Designing a Minibinder for a Sigma-24 Subunit

The target is an ECF-subfamily sigma-24 subunit of RNA polymerase from Verrucomicrobiota, or possibly one domain of it. Its site is mostly helical, with nonpolar patches bordered by charged side chains.

Target sequence: MQTALFPSSTLAEFYRFALLLTGNAKSAEEVMAETLTEVESQLSQFRNATSRQAWLATHIRERCLENNKSLPPTAPRLLRDDTDSGTSPEVLQIEAFLLAQRFHTLPEPERSALALFYLDLFKAEEIAEILKMDMHALSDTLGAARDLLRKALQAMRPETNQTS

Starting binder, 65 residues forming two helices and a tail: QSRFERMEEEFEEYLEIFLEILESGNPDEIRKFRRELAYLAMAPFVERVYADLFDDDDDDDFLRR

A model of the two together, with the target as the first chain:
């Protein structure tokens, strides 16, 4: 079980990362399976969990970006096959998948930077290291990424949904 | 810390079950758990992301989180 190598919460965070980058649950599963299979032989070289997690994030990102070159974008309608809108689980499911799909529309490095920012696994310094940029560049990238995502979500945001 | 913590624990349980189902190779079960796993992975972020993006905040202060 992969949980023997990592805490379960860490695996959940990396699955979210793959899902945010690919916008596709099948792709995220494949990236995670490939990465975890490969990384087991690499883990002994790390002195602490932080450097191991940063290495994992780097490799998951690389696999997601390579995977994305081969796959068409995932349409949000495929995520709504049981659509009782207005009930809390179904509404949250639709918004969660739309959010993942909107992350997929962001360019690199904005998509990766913002996804890492929301995961709570890394301090900003660690995010900069994963993305190979200095802190000033990271700040600019995150600001741009937040603006792009905000605009993408506003284009689809219904004005009357506050009550449901 | 309340709803999201429960969803996080549920995700971890679903991941273990999904890995067993994936080994079984049953396509209908795989598709159903794939959707549930992805939902559980994303659900804790929805409110947080919208609060970050649509609160009246400054773009320079978000790194202080």

All structures and binding outcomes here are computed predictions, unconfirmed by measurement. Each mutant changes only the binder and is compared with the working design, the best one so far.

Problem. With leucine in place of Phe18, is the binder predicted to bind more or less avidly?

Solution. More avidly, it seems. Both side chains lie against target Glu29 from the first helix. Nearby, binder Leu15 gains contact with target Tyr15, so the smaller residue may let the helix settle closer. This becomes the working design.

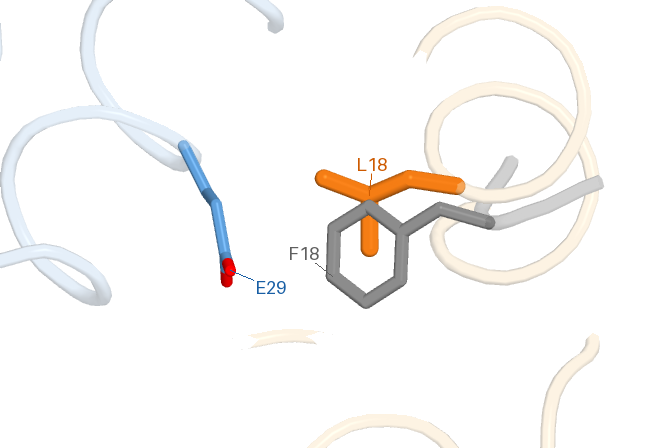
Leucine in place of Phe18 near target Glu29, with the old side chain gray, the new one orange and target residues blue, as in all the close-ups. Dashes in these pictures mark polar contacts in a single prediction; the text follows the consensus of the predictions, so the two can differ.

Problem. Pick the right word for predicted binding with lysine in place of Glu8: stronger or weaker?

Solution. Weaker. Glu8, though close to the like-charged target Glu13, forms a salt bridge with target Arg16. Lysine finds no lasting partner, and losing that charge pairing probably explains the result. Glu8 stays.

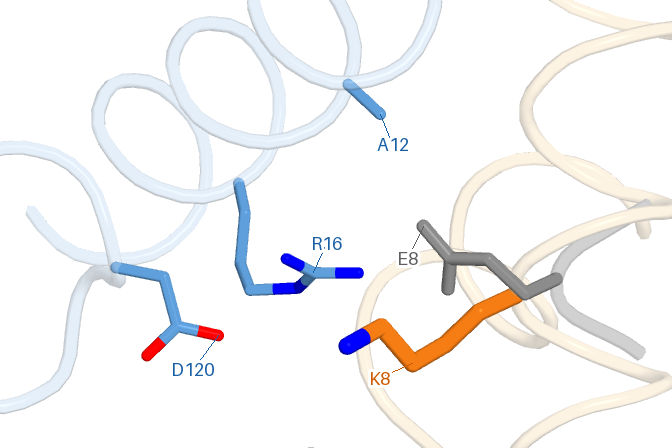
Lysine in place of Glu8, with target Ala12, Arg16 and Asp120.

Problem. A mutant has tyrosine in place of Phe11, valine in place of Glu12 and phenylalanine in place of Leu15. Should we expect a downgrade?

Solution. No, a predicted upgrade. Tyr11 keeps the old ring's contacts and adds a hydrogen bond to the backbone of target Ala12. Phe15 covers target Ala12 as well as Leu11 and Tyr15, while Val12 retains target Ser9 but leaves Ser8. Fuller coverage of this largely nonpolar helix face may help, though no change is tested alone. All three carry forward.

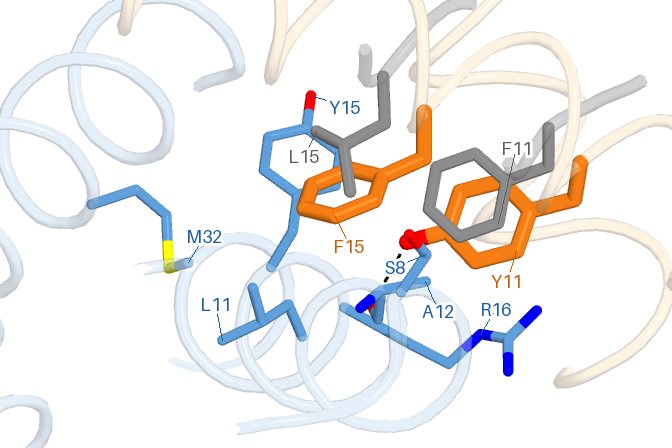
Tyrosine in place of Phe11 and phenylalanine in place of Leu15, with target Leu11, Ala12, Tyr15 and Arg16.

Problem. Would arginine in place of Glu47, with leucine in place of both Tyr50 and Phe54, make a stronger or weaker candidate?

Solution. Weaker, the prediction suggests. On the second helix, Leu50 adds contacts with target Ala96 and Leu99, and Arg47 grazes target Leu92. But Phe54 rests against target Arg150, Leu153 and Gln154, whereas Leu54 only brushes Arg157. Lost aromatic surface is one possible cause. The mutant is dropped.

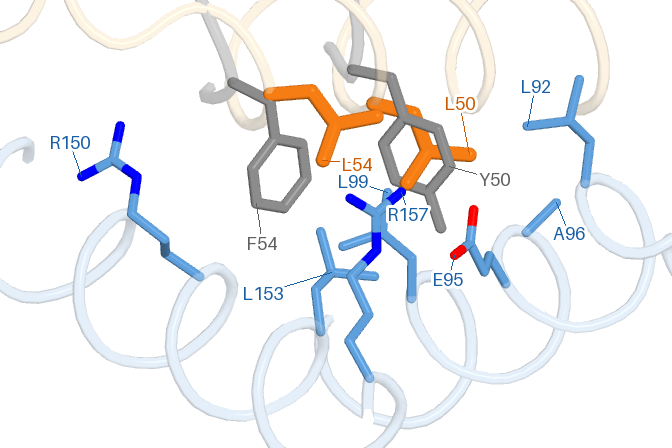
Leucine in place of Tyr50 and Phe54, with target Glu95, Leu99, Arg150 and Leu153.

Problem. Will tyrosine in place of Leu18, asparagine in place of Glu23 and histidine in place of Phe54 let the binder engage more strongly?

Solution. No, about as strongly in the prediction. Tyr18 hydrogen-bonds to target Glu29 but leaves target Tyr15, Asn23 loses a faint touch on target Met1, and His54 holds none of phenylalanine's contacts. Gains may offset losses, or Phe54 may be dispensable. The working design stands.

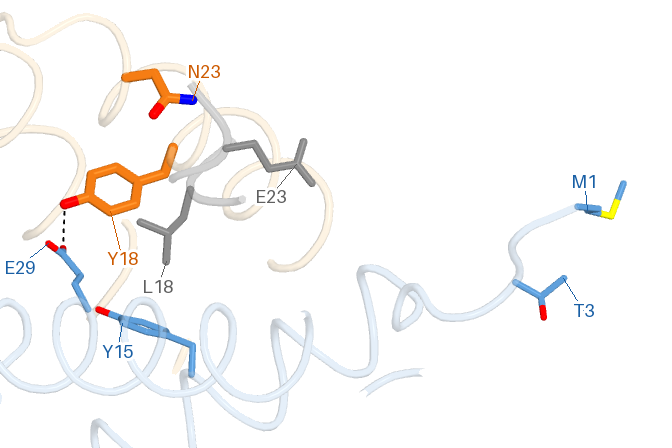
Tyrosine in place of Leu18 and asparagine in place of Glu23, with target Met1, Tyr15 and Glu29.

Problem. With arginine in place of Glu10 and tyrosine in place of Met42, should the binder bind more or less avidly?

Solution. More avidly, by prediction. Position 10 makes no steady target contact either way. Tyr42 keeps methionine's hold on target Leu19, Leu20 and Ala100, reaches Pro76 and Leu78, and hydrogen-bonds to His104 and the Leu19 backbone. A ring that fills a nonpolar hollow and anchors its hydroxyl is the likelier contributor, although it is not tested alone. Both changes are kept.

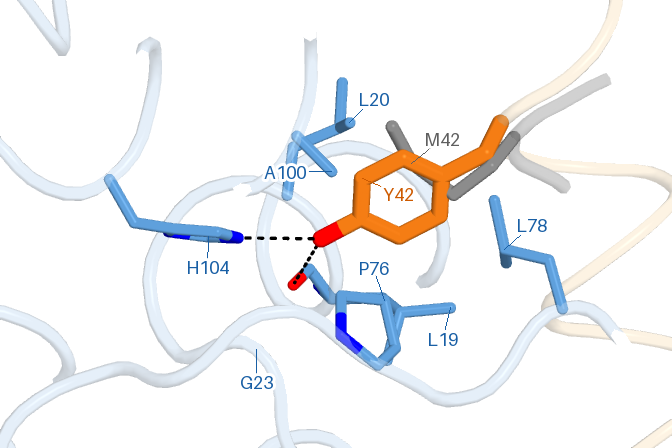
Tyrosine in place of Met42, with target Leu19, Leu20, Ala100 and His104.

Problem. Is predicted binding stronger or weaker with glutamine in place of Val12, arginine in place of Leu22 and tryptophan in place of Ala41?

Solution. Much weaker, and the mutant cannot be placed reliably on the target. In the working design, Val12 meets target Ser9, Leu22 meets target Glu29, and Ala41 sits close enough to hydrogen-bond through its backbone to target Arg16. Tryptophan may not fit there, but no new contacts are available to check. None is kept.

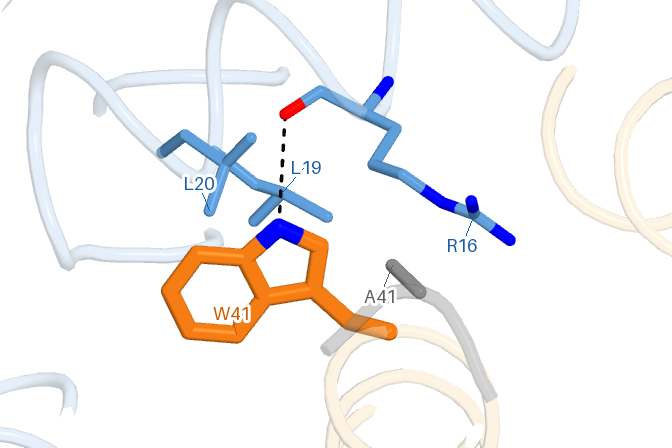
Tryptophan in place of Ala41, with target Arg16, Leu19 and Leu20.

Problem. Should proline in place of Tyr39, with leucine in place of both Pro44 and Phe45, be considered a downgrade?

Solution. No, the prediction is an upgrade. Position 39 trades target Leu92 for Leu79, and position 44 still just skims target Arg16. Leu45 keeps target Leu20 and gains Arg16, but gives up Leu99, Phe103 and Tyr118. These contacts do not explain the gain; moving the helix-bending proline may reshape the second helix favorably. All three carry forward.

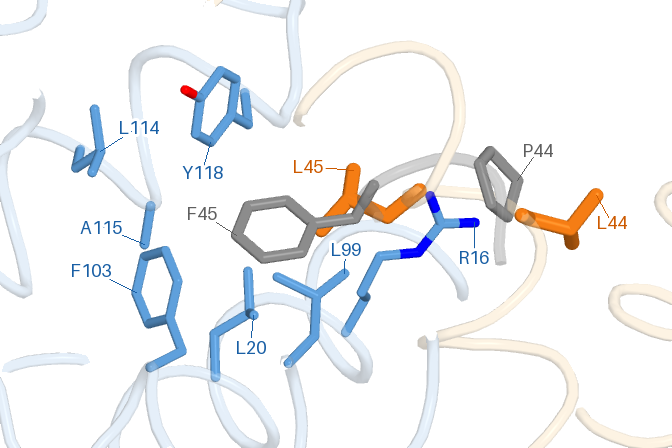
Leucine in place of Pro44 and Phe45, with target Arg16, Leu20, Leu99 and Tyr118.

Problem. Would tryptophan in place of both Ala41 and Leu53, with glycine in place of Val49, make a stronger or weaker candidate?

Solution. Far weaker, it seems, with no trustworthy complex predicted. The mutant removes Val49, which contacts target Leu99 and Tyr118, and Leu53, which nestles among target Arg146, Leu149 and Arg150. Glycine tends to destabilize helices, and either tryptophan could crowd the interface. Trp41 again falls under suspicion, without being isolated. The mutant is discarded.

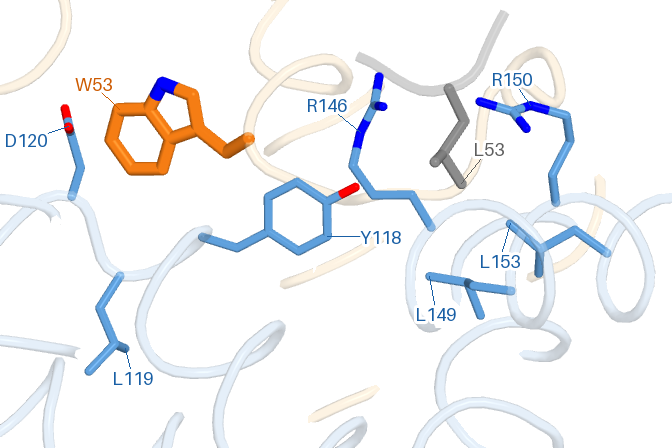
Tryptophan in place of Leu53, laid onto the earlier design's pose, with target Arg146, Leu149 and Arg150.

Problem. Will serine in place of Leu19, glutamate in place of Arg35 and phenylalanine in place of Leu63 let the binder engage more strongly?

Solution. Yes, more strongly in the model. Ser19 adds target Gln2 to its Met1 contact, and binder Phe15, Leu18 and Leu22 now reach that methionine too. Glu35 has no steady partner but removes a positive charge beside target Arg77. In the tail, position 63 moves from target Ser139 to the nonpolar Ala124 and Met135. Any of these could help, and all are kept.

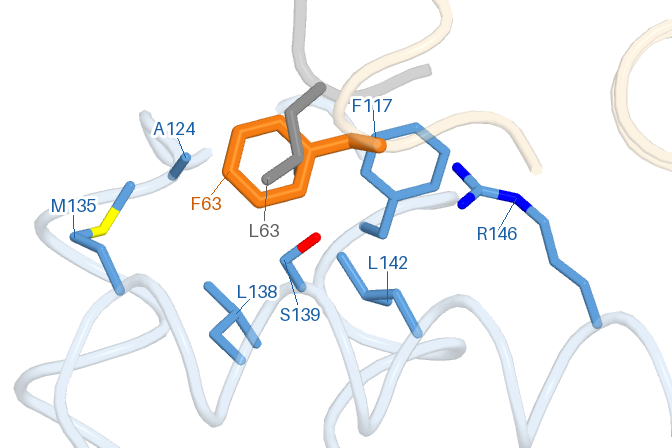
Phenylalanine in place of Leu63, with target Ala124, Met135 and Ser139.

Problem. After putting glutamate in place of Arg31, valine in place of Ala38 and tyrosine in place of Val46, do we expect more or less avid binding?

Solution. Less avid, the prediction says. Glu31 grazes target Lys26, and Val38 meets target Leu19 as alanine does. Tyr46 keeps valine's contacts with target Leu92, Glu95 and Ala96, adding Leu99 and a hydrogen bond to Glu95. Yet binder Leu18 and Arg34 lose packing against target Glu29, so added bulk may disturb the fit elsewhere. The working design stands.

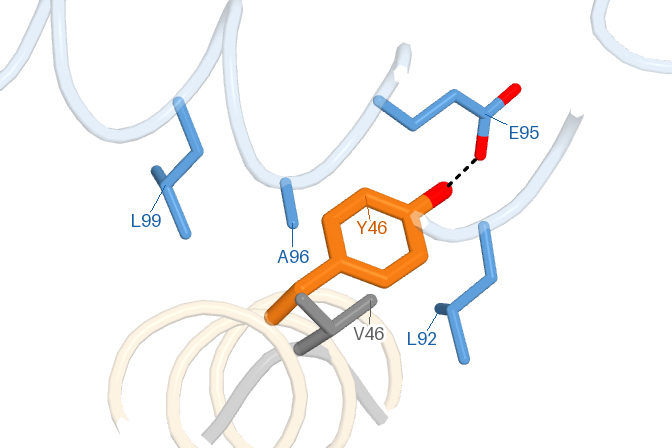
Tyrosine in place of Val46, with target Leu92, Glu95, Ala96 and Leu99.

Problem. Choose stronger or weaker for predicted binding with alanine in place of Glu8, tryptophan in place of Phe15 and serine in place of Arg48.

Solution. Weaker by a wide margin. The binder shifts on the target. Trp15 trades target Met1 for Ser8, and Ser48 loses arginine's hydrogen bond to the target Tyr118 backbone. Position 8 has no steady contact at this stage with either residue, so the oversized ring or the lost bond seems more responsible. None is kept.

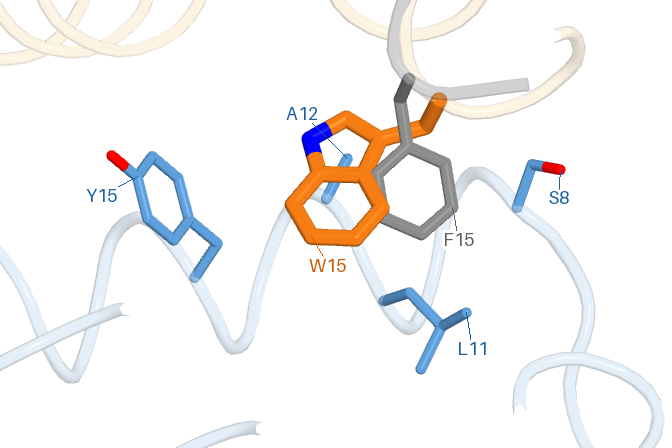
Tryptophan in place of Phe15, the old binder laid onto the new pose, with target Ser8, Leu11, Ala12 and Tyr15.

Problem. Is tyrosine in place of Val46, on its own, a downgrade?

Solution. Yes, a large predicted downgrade. The ring touches target Glu95 and Leu99 but loses Leu92 and Ala96, while binder Arg48 loses packing against target Tyr118 and nears the like-charged target Arg16. Both mutants carrying Tyr46 fare worse, suggesting that this spot suits a compact side chain. Val46 stays.

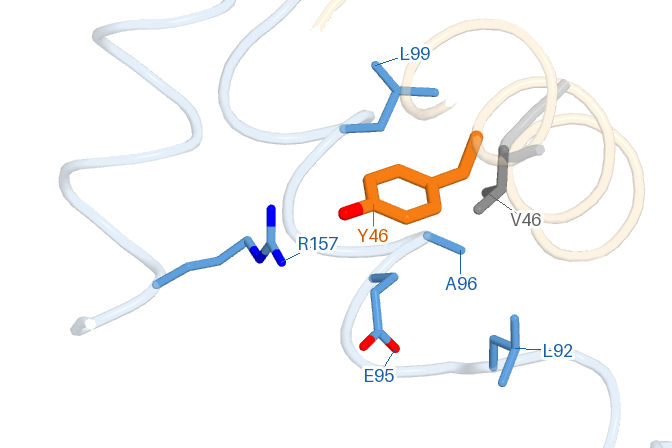
Tyrosine in place of Val46, with target Leu92, Glu95, Ala96, Leu99 and Arg157.

Problem. Would tyrosine in place of Leu22, isoleucine in place of Leu37 and glutamate in place of Phe63 make a stronger or weaker candidate?

Solution. Neither; its predicted binding seems equivalent, although the pose moves. Tyr22 keeps target Glu29 and exchanges Met1 for Met32 and Ala33. Ile37 still meets target Tyr15, while Glu63 abandons target Ala124 and Met135. A new salt bridge from binder Arg48 to target Glu13 may compensate. The working design stands.

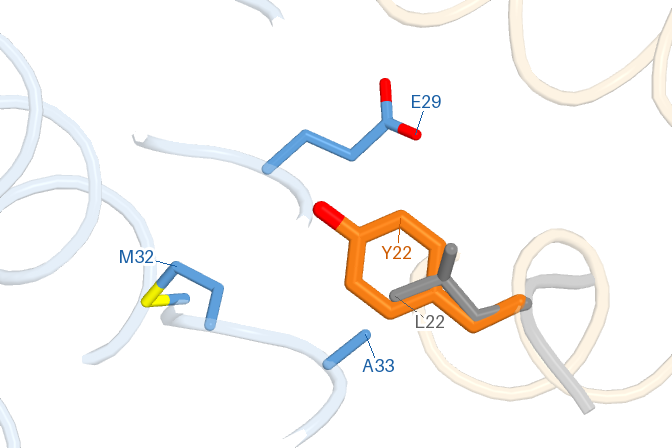
Tyrosine in place of Leu22, the old binder laid onto the new pose, with target Glu29, Met32 and Ala33.

Problem. Will isoleucine in place of Ala43 let the binder engage more strongly?

Solution. No, about as strongly by prediction. The side chain moves from target Leu92 to Ala96, and binder Met7 also loses that leucine. Swapping one nonpolar contact for another apparently gains nothing. Ala43 stays.

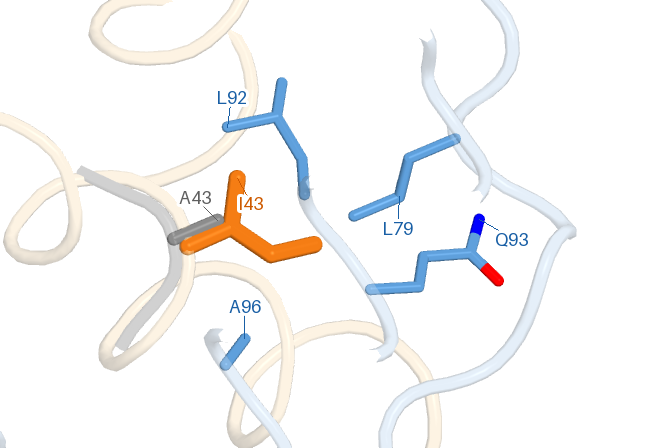
Isoleucine in place of Ala43, with target Leu79, Leu92, Gln93 and Ala96.

Problem. With leucine in place of both Ser19 and Phe63, and valine in place of Ala38, is more or less avid binding expected?

Solution. Less avid, the model suggests. Binder Leu19 loses target Met1 and Gln2, and its helix neighbors release Met1 too. Leu63 retreats from target Ala124 and Met135 to Ser139 and Leu142, while Val38 keeps alanine's contact with target Leu19. Undoing two earlier changes may be the cause, though Val38 also appears in another weaker mutant. None is kept.

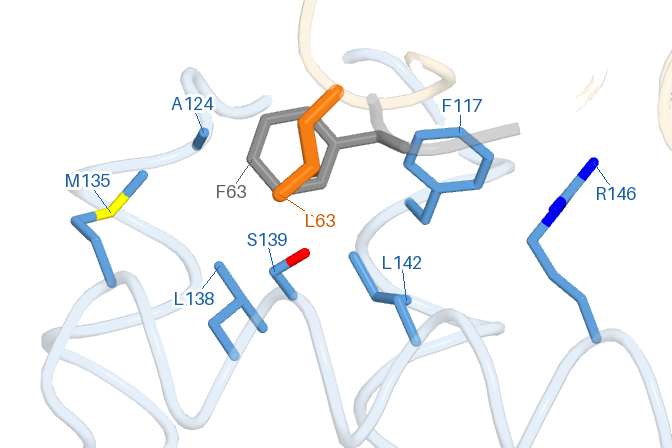
Leucine in place of Phe63, with target Ala124, Met135, Ser139 and Leu142.

Problem. Which word fits predicted binding with lysine in place of both Leu22 and Arg48, and leucine in place of Tyr42: stronger or weaker?

Solution. Weaker. Lys22 forms a salt bridge with target Glu29 but leaves Met1. Lys48 preserves arginine's hold on target Tyr118 and pairs with Asp120. Leu42, however, loses target Leu99 and Ala100 and the hydrogen bond to the Leu19 backbone. The new charge pairs probably cannot make up for that lost anchor. The mutant is dropped.

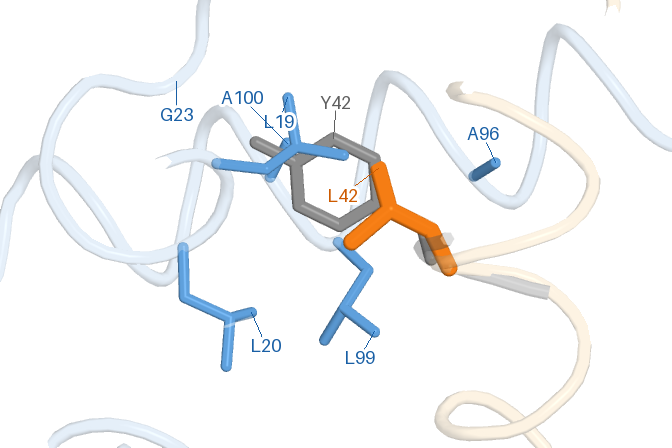
Leucine in place of Tyr42, with target Leu19, Leu20, Ala96, Leu99 and Ala100.

The best design overall is the one that gained Ser19, Glu35 and Phe63. It is predicted to bind far better than the starting binder, through a confidently modelled interface.

Final sequence: QSRFERMEERYVEYFEILSEILESGNPDEIRKFREELAPLAYALLVERVYADLFDDDDDDDFFRR

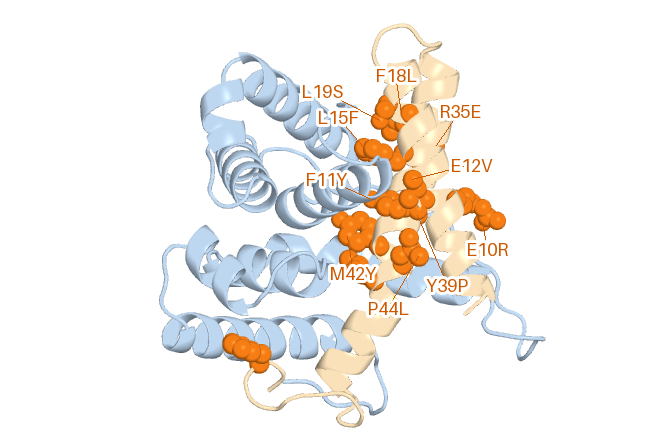
The final complex, with the target pale blue, the binder pale orange and side chains that differ from the start as orange spheres.

The predictions favor a first helix with Tyr11 and Phe15 against the target surface around Ala12, and with Leu18, a small Ser19 and Leu22 gathered around target Met1. On the second helix they favor Tyr42, whose ring lies among target Leu19, Leu20, Ala96, Leu99 and Ala100 while it hydrogen-bonds to the target backbone. Modest nonpolar side chains at binder positions 45, 46, 49 and 53 continue the interface toward target Tyr118 and Leu149. Around them, binder Arg34 pairs with target Glu29, Asp52 pairs with target Arg146, and a long basic residue at 48 holds target Tyr118. Binder positions 43, 54 and 63 look more tolerant.

The clearest changes to avoid, each tested alone, are tyrosine at 46 and lysine at 8. Tryptophan at 15, 41 or 53 and glycine at 49 are also suspect, though seen only in combinations. Many favored changes likewise come in groups, so the predictions support those sets more firmly than any one member.